Side-chain changes in a minibinder against a bacterial cysteine methyltransferase

The target was a bacterial cysteine methyltransferase, or possibly one domain of it, with the sequence: MNPTIYKQIYEIIRLIPSGKVATYGQISEIVGYCTARMVGYAVSSIPLSSVIPWQRVINYKGEISLRSSGSGGELVQQKLLESEGVKSDQSGRTDLEQYRWEGE

The starting design was a minibinder of 91 residues: SRKLTKEEREKLEEIVKELKELKKELEEKIKEGITKEELRELKNKSYKLHPEYKKVDKGEDYGPEEEKILSKIDMLHIKIPSLLDEAKKNQ

Backbone model:
Amino acid sequence: MNPTIYKQIYEIIRLIPSGKVATYGQISEIVGYCTARMVGYAVSSIPLSSVIPWQRVINYKGEISLRSSGSGGELVQQKLLESEGVKSDQSGRTDLEQYRWEGE
Amino acid sequence: SRKLTKEEREKLEEIVKELKELKKELEEKIKEGITKEELRELKNKSYKLHPEYKKVDKGEDYGPEEEKILSKIDMLHIKIPSLLDEAKKNQ
């Protein structure tokens, strides 16, 4: 059973449109009773094959995260974002000015 | 890594103590029965601490000692909303 706060985090993540991203901090501010770290905990609990669009959550530097211990999870996130039209630069960073969800 | 000042550490310790007390009271009230007023009061007390916490925790990279207290607060922020929800459903 997922904690109540994780369910709230997941509901916000579901709202991020394809082709857009949101930061952990952005999501935490929308939820209201959590921190960016807690958003990270919740995202880490999502199976990689889930319909919850965990791939659309990145850090404030535009960097994708390693969701699993060196199993190539960050490569999966990058490929999913690319299939949605979200491109990264040569260092693997997403341009937040171009792709950041307005959020609410 | 960012370090916490003495004042910031003391504030966080106070928040941990208050959240732990609220968690314990919630657990007890769930067993005994909780009134709507008691539930509202406990929710307000716990949620009032969150802005105070956000003044300290800037969401930056902290060292391992800082992470110890921050993770305690994270775990309480995870548990308390679930307890509040459980208490509400049992009314």
């Amino acid at each position: 059973m997922n904690p109540t706060i994780y369910k709230q985090i997941y509901e916000i993540i579901r709202l991020i449109p394809s082709g857009k991203v949101a930061t952990y901090g952005q999501i935490s501010e929308i939820v209201g009773y959590c921190t960016a770290r807690m958003v990270g905990y919740a995202v880490s609990s999502i199976p990689l094959s889930s319909v919850i669009p965990w791939q659309r959550v990145i850090n404030y530097k535009g960097e994708i995260s390693l969701r699993s211990s060196g199993s190539g999870g960050e490569l999966v996130q990058q490929k999913l974002l690319e299939s949605e039209g979200v491109k990264s630069d040569q260092s693997g960073r997403t341009d937040l000015e171009q792709y950041r969800w307005e959020g609410e | 890594s960012r370090k916490l000042t003495k004042e910031e550490r003391e504030k966080l310790e106070e928040i941990v103590k208050e959240l732990k007390e609220l968690k314990k009271e919630l657990e007890e009230k769930i067993k005994e029965g909780i009134t709507k007023e008691e539930l509202r009061e406990l929710k307000n007390k716990s949620y009032k601490l969150h802005p105070e916490y956000k003044k300290v925790d800037k969401g930056e990279d902290y060292g391992p000692e800082e992470e110890k207290i921050l993770s305690k607060i994270d775990m309480l922020h995870i548990k308390i909303p679930s307890l509040l929800d459980e208490a509400k459903k049992n009314q």

The site on the target comprised Thr4, Ile5, Tyr6, Glu29, Arg37, Met38 and Tyr41 in helices, and Pro3, Tyr33, Cys34, Thr35, Tyr60 and Lys61 in loops. The binder faced it with its second and third helices and the loop between them. All structures and shifts in binding described here were computed, and none was measured. Each variant was made from, and compared with, the best design so far.

When Asp57 to Ser was introduced into the binder's loop, predicted affinity fell. The aspartate had formed a salt bridge with the target's Arg37, whereas serine, shorter and uncharged, made no lasting contact. The lost charge pairing was the likely cost.

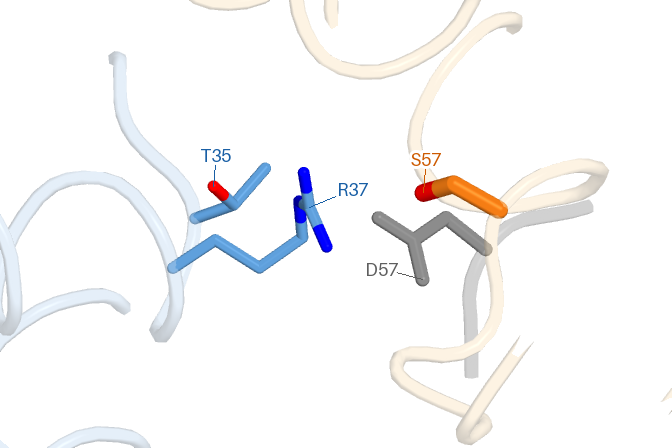
Asp57 to Ser near target Thr35 and Arg37, with the old side chain gray, the new one orange and target residues blue. Dashes in these pictures mark polar contacts in a single prediction; the text follows the consensus of the predictions, so the two can differ.

The variant combining His77 to Phe and Asp85 to Glu, both in the third helix, looked like a step backward in the predictions. Histidine had rested against target Tyr33 and Met38, but phenylalanine kept only Met38. Although Glu85 gained a hydrogen bond to target Thr4, the binder's Asp74 lost its bond to Tyr41 and its Pro81 left Tyr33. Poorer coverage of Tyr33 may have contributed, but neither change could be blamed alone.

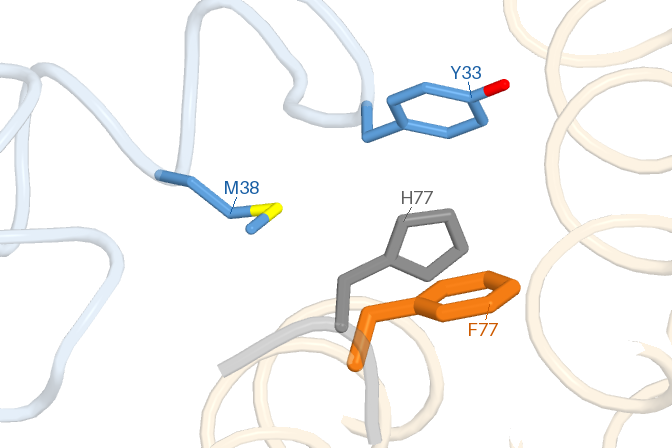
His77 to Phe beside target Tyr33 and Met38.

Binding was modelled for His77 to Phe with Ile78 to Trp, and the pair hurt it severely. No reliable complex emerged. The binder's Ile78 had nestled among target Pro3, Ile5, Tyr6 and Met38, where a bulky indole might not fit, although the accompanying phenylalanine could have shared responsibility.

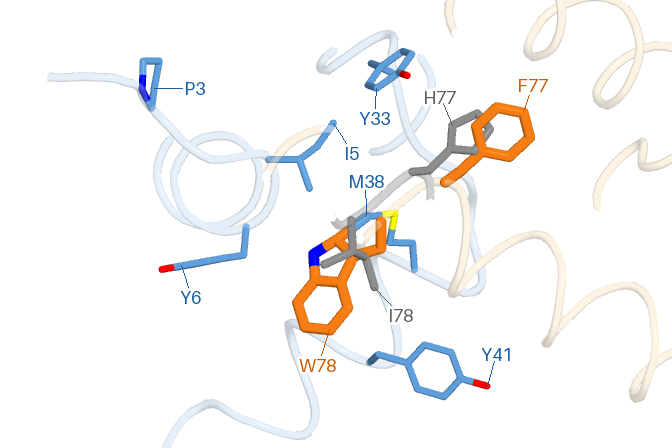
Ile78 to Trp and His77 to Phe, with target Pro3, Ile5, Tyr6, Tyr33, Met38 and Tyr41.

With Glu60 to Phe in the binder's loop, predicted affinity rose. The glutamate had made no persistent contact, whereas the ring lay against the target's Ala36 and Tyr60, and the neighbouring binder residue Asp61 gained a hydrogen bond to that tyrosine. A nonpolar side chain here apparently extended the interface. This variant became the best design so far.

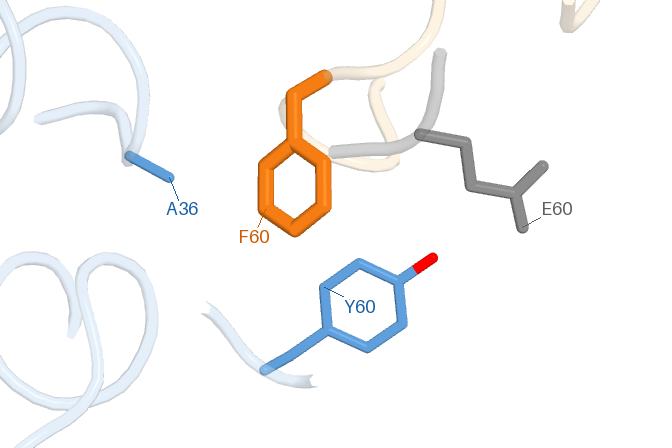
Glu60 to Phe beside target Ala36 and Tyr60.

The Pro81 to Thr variant, altered in the third helix, looked like a large step backward in the calculations. Proline had touched target Ile5 and Tyr33; threonine held neither, and the binder's Ile78 lost contact with Tyr6. A small, polar side chain seemed poorly suited to this hydrophobic surface.

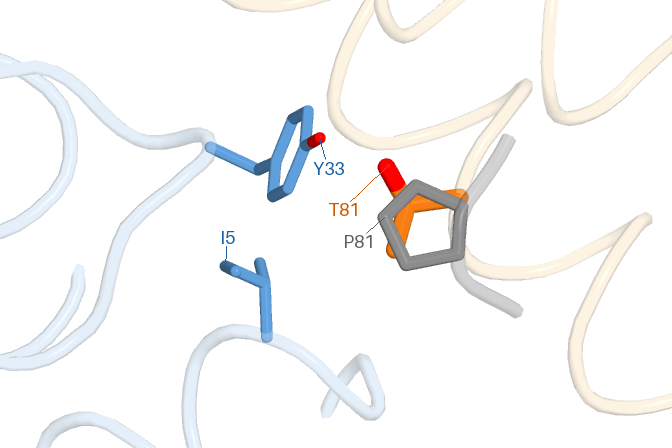
Pro81 to Thr beside target Ile5 and Tyr33.

Met75 to Phe and Pro81 to Tyr were evaluated together and helped predicted binding. Methionine had made no regular contact, but Phe75 settled against target Tyr41. Tyr81 retained proline's contacts with target Ile5 and Tyr33 and added a hydrogen bond to the Tyr33 backbone, while the binder's His77 lost touch with that residue. Both rings plausibly buried more surface, though their contributions could not be separated. Both were carried forward.

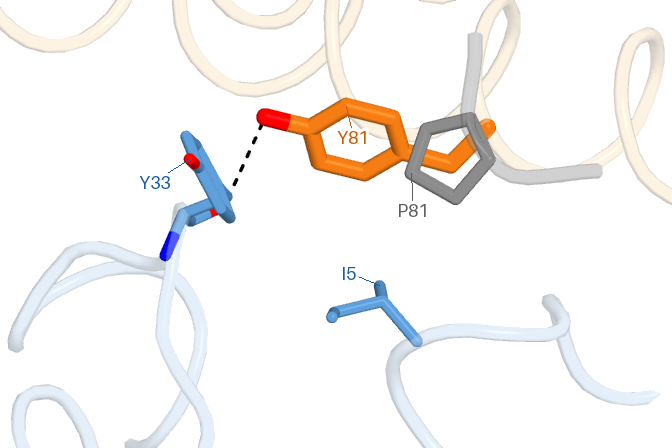
Pro81 to Tyr beside target Ile5 and Tyr33.

When Tyr53 to Met, Glu67 to Arg and Asp74 to Leu were introduced, predicted affinity fell steeply, and the binder could not be placed with confidence. Asp74, in the third helix, had formed a salt bridge with target Arg37 and hydrogen bonds with Thr35 and Tyr41, none of which a leucine side chain could supply. Tyr53, in the second helix, had also hydrogen-bonded to Arg37, while Glu67 had only grazed it. Together the changes probably made the binder inhospitable to that arginine.

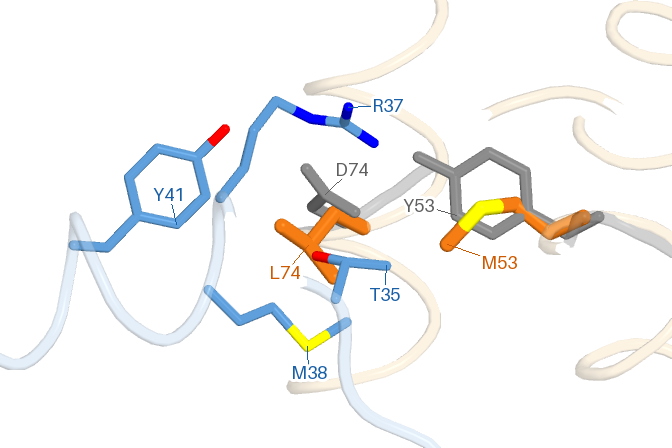
Asp74 to Leu and Tyr53 to Met, laid onto the earlier design's pose, with target Thr35, Arg37, Met38 and Tyr41.

The Phe75 to Ile variant appeared much worse in the predictions. Isoleucine did not maintain the ring's contact with target Tyr41, and hydrogen bonds from the binder's Asp74 to Tyr41 and its Ser82 to the Thr4 backbone also disappeared. Hydrophobicity alone was apparently insufficient, and the shorter, branched side chain may have unsettled its neighbours.

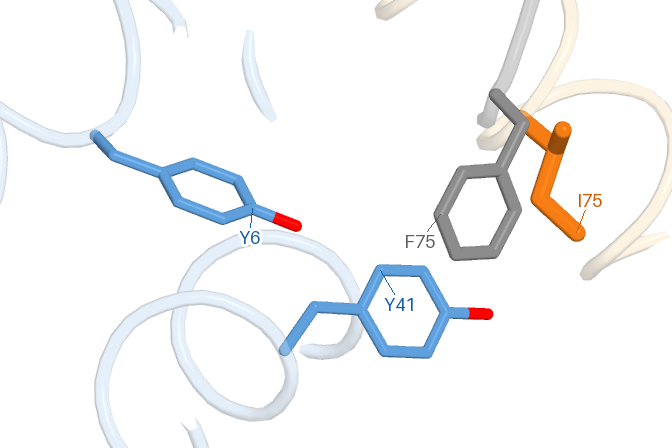
Phe75 to Ile near target Tyr6 and Tyr41.

Binding was computed for Tyr53 to Ile with Asp74 to Arg, which hurt it greatly. No dependable bound structure was obtained. Isoleucine lacked the hydroxyl that Tyr53 had offered to target Arg37, and an arginine at binder position 74 would have replaced a salt bridge with like charges. Either could have disrupted the interface.

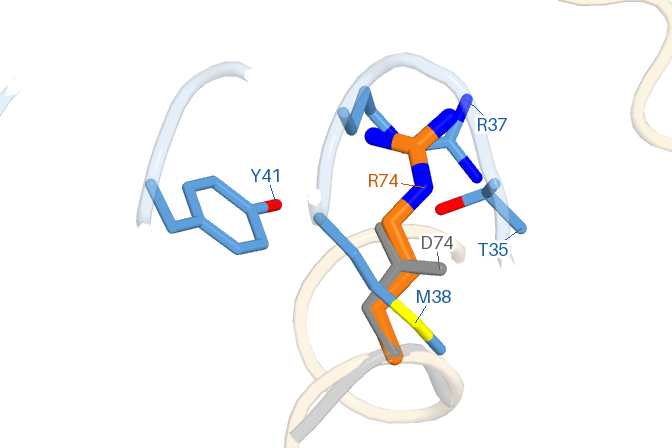
Asp74 to Arg, laid onto the earlier design's pose, with target Thr35, Arg37, Met38 and Tyr41.

With Ser82 to Asp in the third helix, predicted affinity held. Aspartate kept serine's hydrogen bond to the backbone of target Thr4, bonded to its side chain as well and touched Pro3. However, the binder's loop lost its hold on target Tyr60, and its Ile78 left Tyr41. Gains and losses may have cancelled, and the change was not retained at this stage.

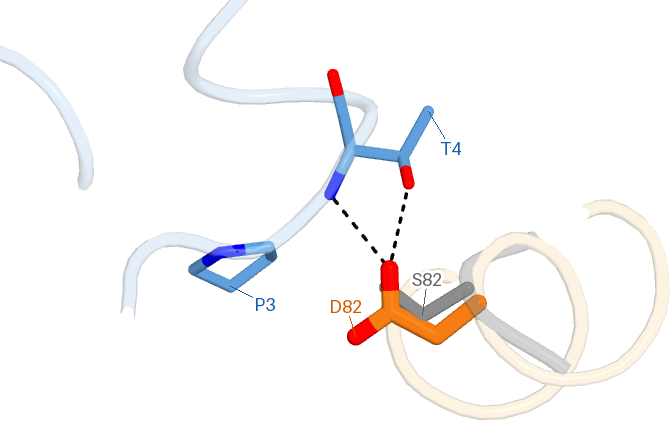
Ser82 to Asp beside target Pro3 and Thr4.

The variant with Phe60 to Leu and Asp74 to Gln looked like a major setback in the modelling. Its placement on the target was uncertain. Glutamine could still form hydrogen bonds, but was longer than aspartate and had no charge to pair with target Arg37. That was a plausible cause, though leucine might also have weakened the loop's contact with target Tyr60.

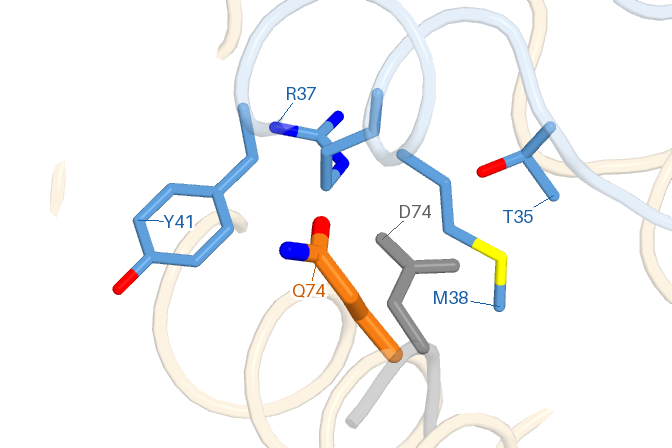
Asp74 to Gln with target Thr35, Arg37, Met38 and Tyr41.

Tyr47 to Phe, Phe60 to Gln and Asp74 to Pro were assessed together and badly hurt predicted binding. Again no trustworthy complex resulted. Proline removed the carboxylate and could have distorted the third helix. The other changes altered binder residues that had lain against target Tyr33 and Tyr60, so the cause was not isolated.

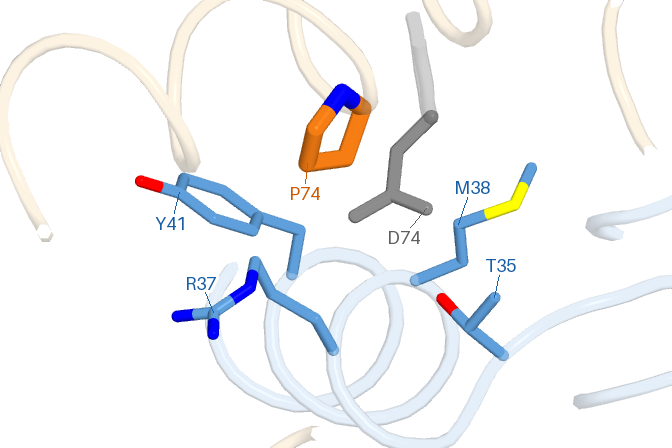
Asp74 to Pro with target Thr35, Arg37, Met38 and Tyr41.

When His50 to Phe, Phe60 to Met and Ser82 to Asp were introduced, predicted affinity rose. In the second helix, Phe50 gave up histidine's hydrogen bond to the backbone of target Cys34 but covered Thr35 as well as Tyr33 and Cys34. Met60 preserved the contact with target Tyr60, and Asp82 again engaged Pro3 and Thr4. Since Asp82 alone had been neutral, the gain probably involved one or both nonpolar replacements. All three changes entered the best design so far.

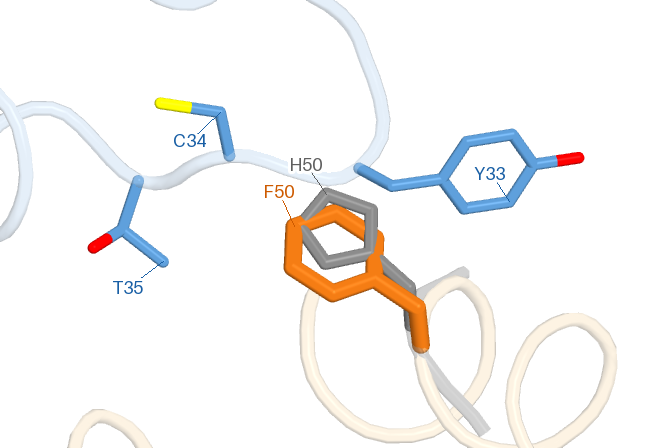
His50 to Phe beside target Tyr33, Cys34 and Thr35.

The variant pairing Asp61 to Gly with Asp85 to Glu looked like a step backward in the calculations. Glycine lost the hydrogen bond to target Tyr60, and Glu85 still touched target Thr4 but lacked the bond that Asp85 had by then formed to it. The binder's Tyr81 also left Tyr33, and its Ile78 left Ile5. A new bond from the loop backbone to target Arg37 apparently did not compensate.

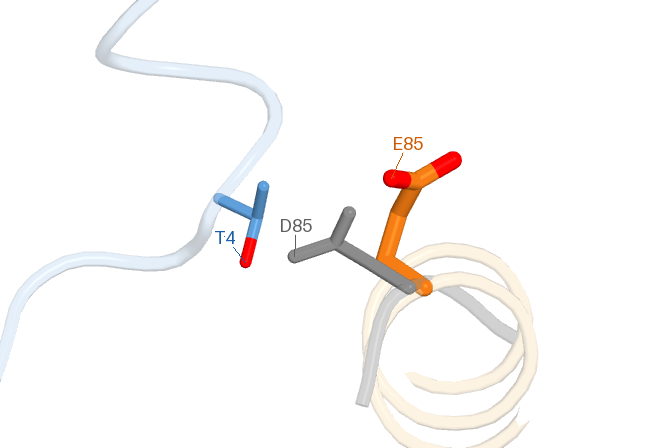
Asp85 to Glu beside target Thr4.

Binding was modelled for Lys54 to Gln, in the second helix, which neither helped nor hurt it. The lysine had formed a salt bridge with target Glu29 in the starting design but now only brushed it. Glutamine made no lasting contact, so there had probably been little to lose. Lysine was kept.

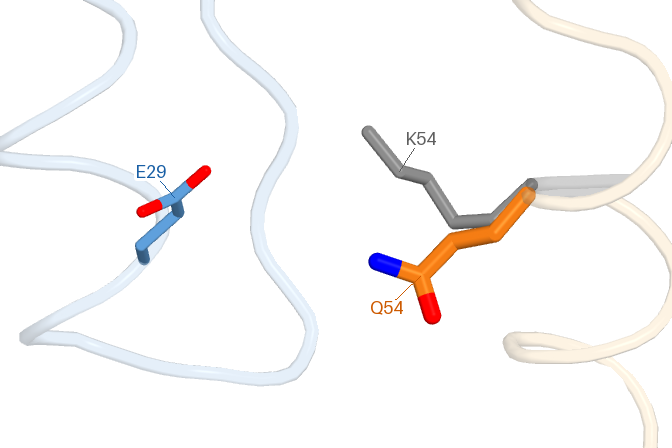
Lys54 to Gln near target Glu29.

With Ile78 to Thr in the binder, predicted affinity fell sharply. Isoleucine had contacted target Pro3, Ile5 and Met38, whereas threonine reached only Pro3. The binder's Asp74 and Phe75 also lost their respective hydrogen bond and contact with Tyr41, and new contacts elsewhere did not make up the loss. The smaller, polar residue probably left a hydrophobic hollow underfilled.

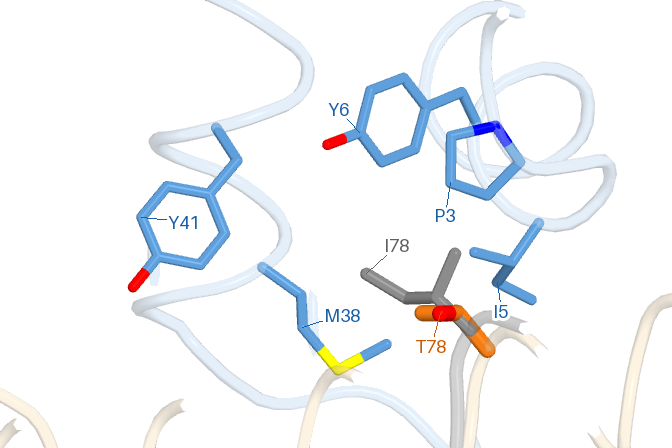
Ile78 to Thr among target Pro3, Ile5, Tyr6, Met38 and Tyr41.

The Tyr81 to Phe variant looked essentially unchanged in predicted binding. Phenylalanine stayed against target Tyr33, though it lost the backbone hydrogen bond and the contact with Ile5. The ring therefore seemed to matter more than its hydroxyl. Tyrosine was retained.

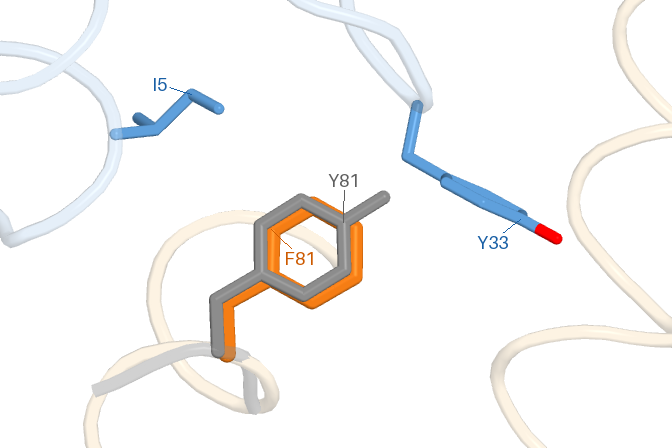
Tyr81 to Phe beside target Ile5 and Tyr33.

The best design overall carried His50 to Phe, Glu60 to Met, Met75 to Phe, Pro81 to Tyr and Ser82 to Asp. It was predicted to bind far better than the starting design, with a confidently modelled interface. Its sequence was: SRKLTKEEREKLEEIVKELKELKKELEEKIKEGITKEELRELKNKSYKLFPEYKKVDKGMDYGPEEEKILSKIDFLHIKIYDLLDEAKKNQ

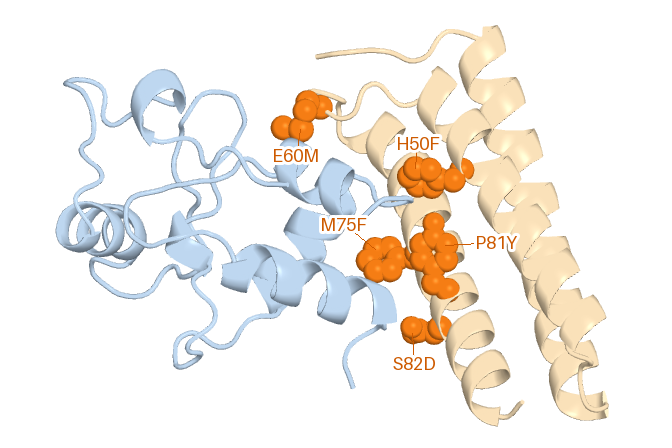
The final complex, with the target pale blue, the binder pale orange and side chains that differ from the start as orange spheres.

The predictions favored a binder that met the target's Arg37 with acidic and hydrogen-bonding groups, supplied by Asp57, Asp74 and Tyr53. Asp57 was tested alone and mattered. Every variant lacking Asp74 lost a reliable complex, although each carried other changes. Around this polar centre, the favored binder residues were hydrophobic: a medium-sized aliphatic side chain at 78 for target Pro3, Ile5 and Met38, an aromatic ring at 75 for Tyr41, and tyrosine or phenylalanine at 81 for Tyr33. Phenylalanine or methionine at binder position 60 suited target Tyr60, and Phe50 belonged to a favorable combination.

At the edges, the predictions supported keeping the binder's His77, Asp61 and Asp85, on evidence from paired changes only, and tolerated serine or aspartate at 82 and lysine or glutamine at 54. They argued against removing negative charge near target Arg37, placing threonine at binder position 78 or 81, placing isoleucine at 75 and, less certainly, crowding position 78 with tryptophan.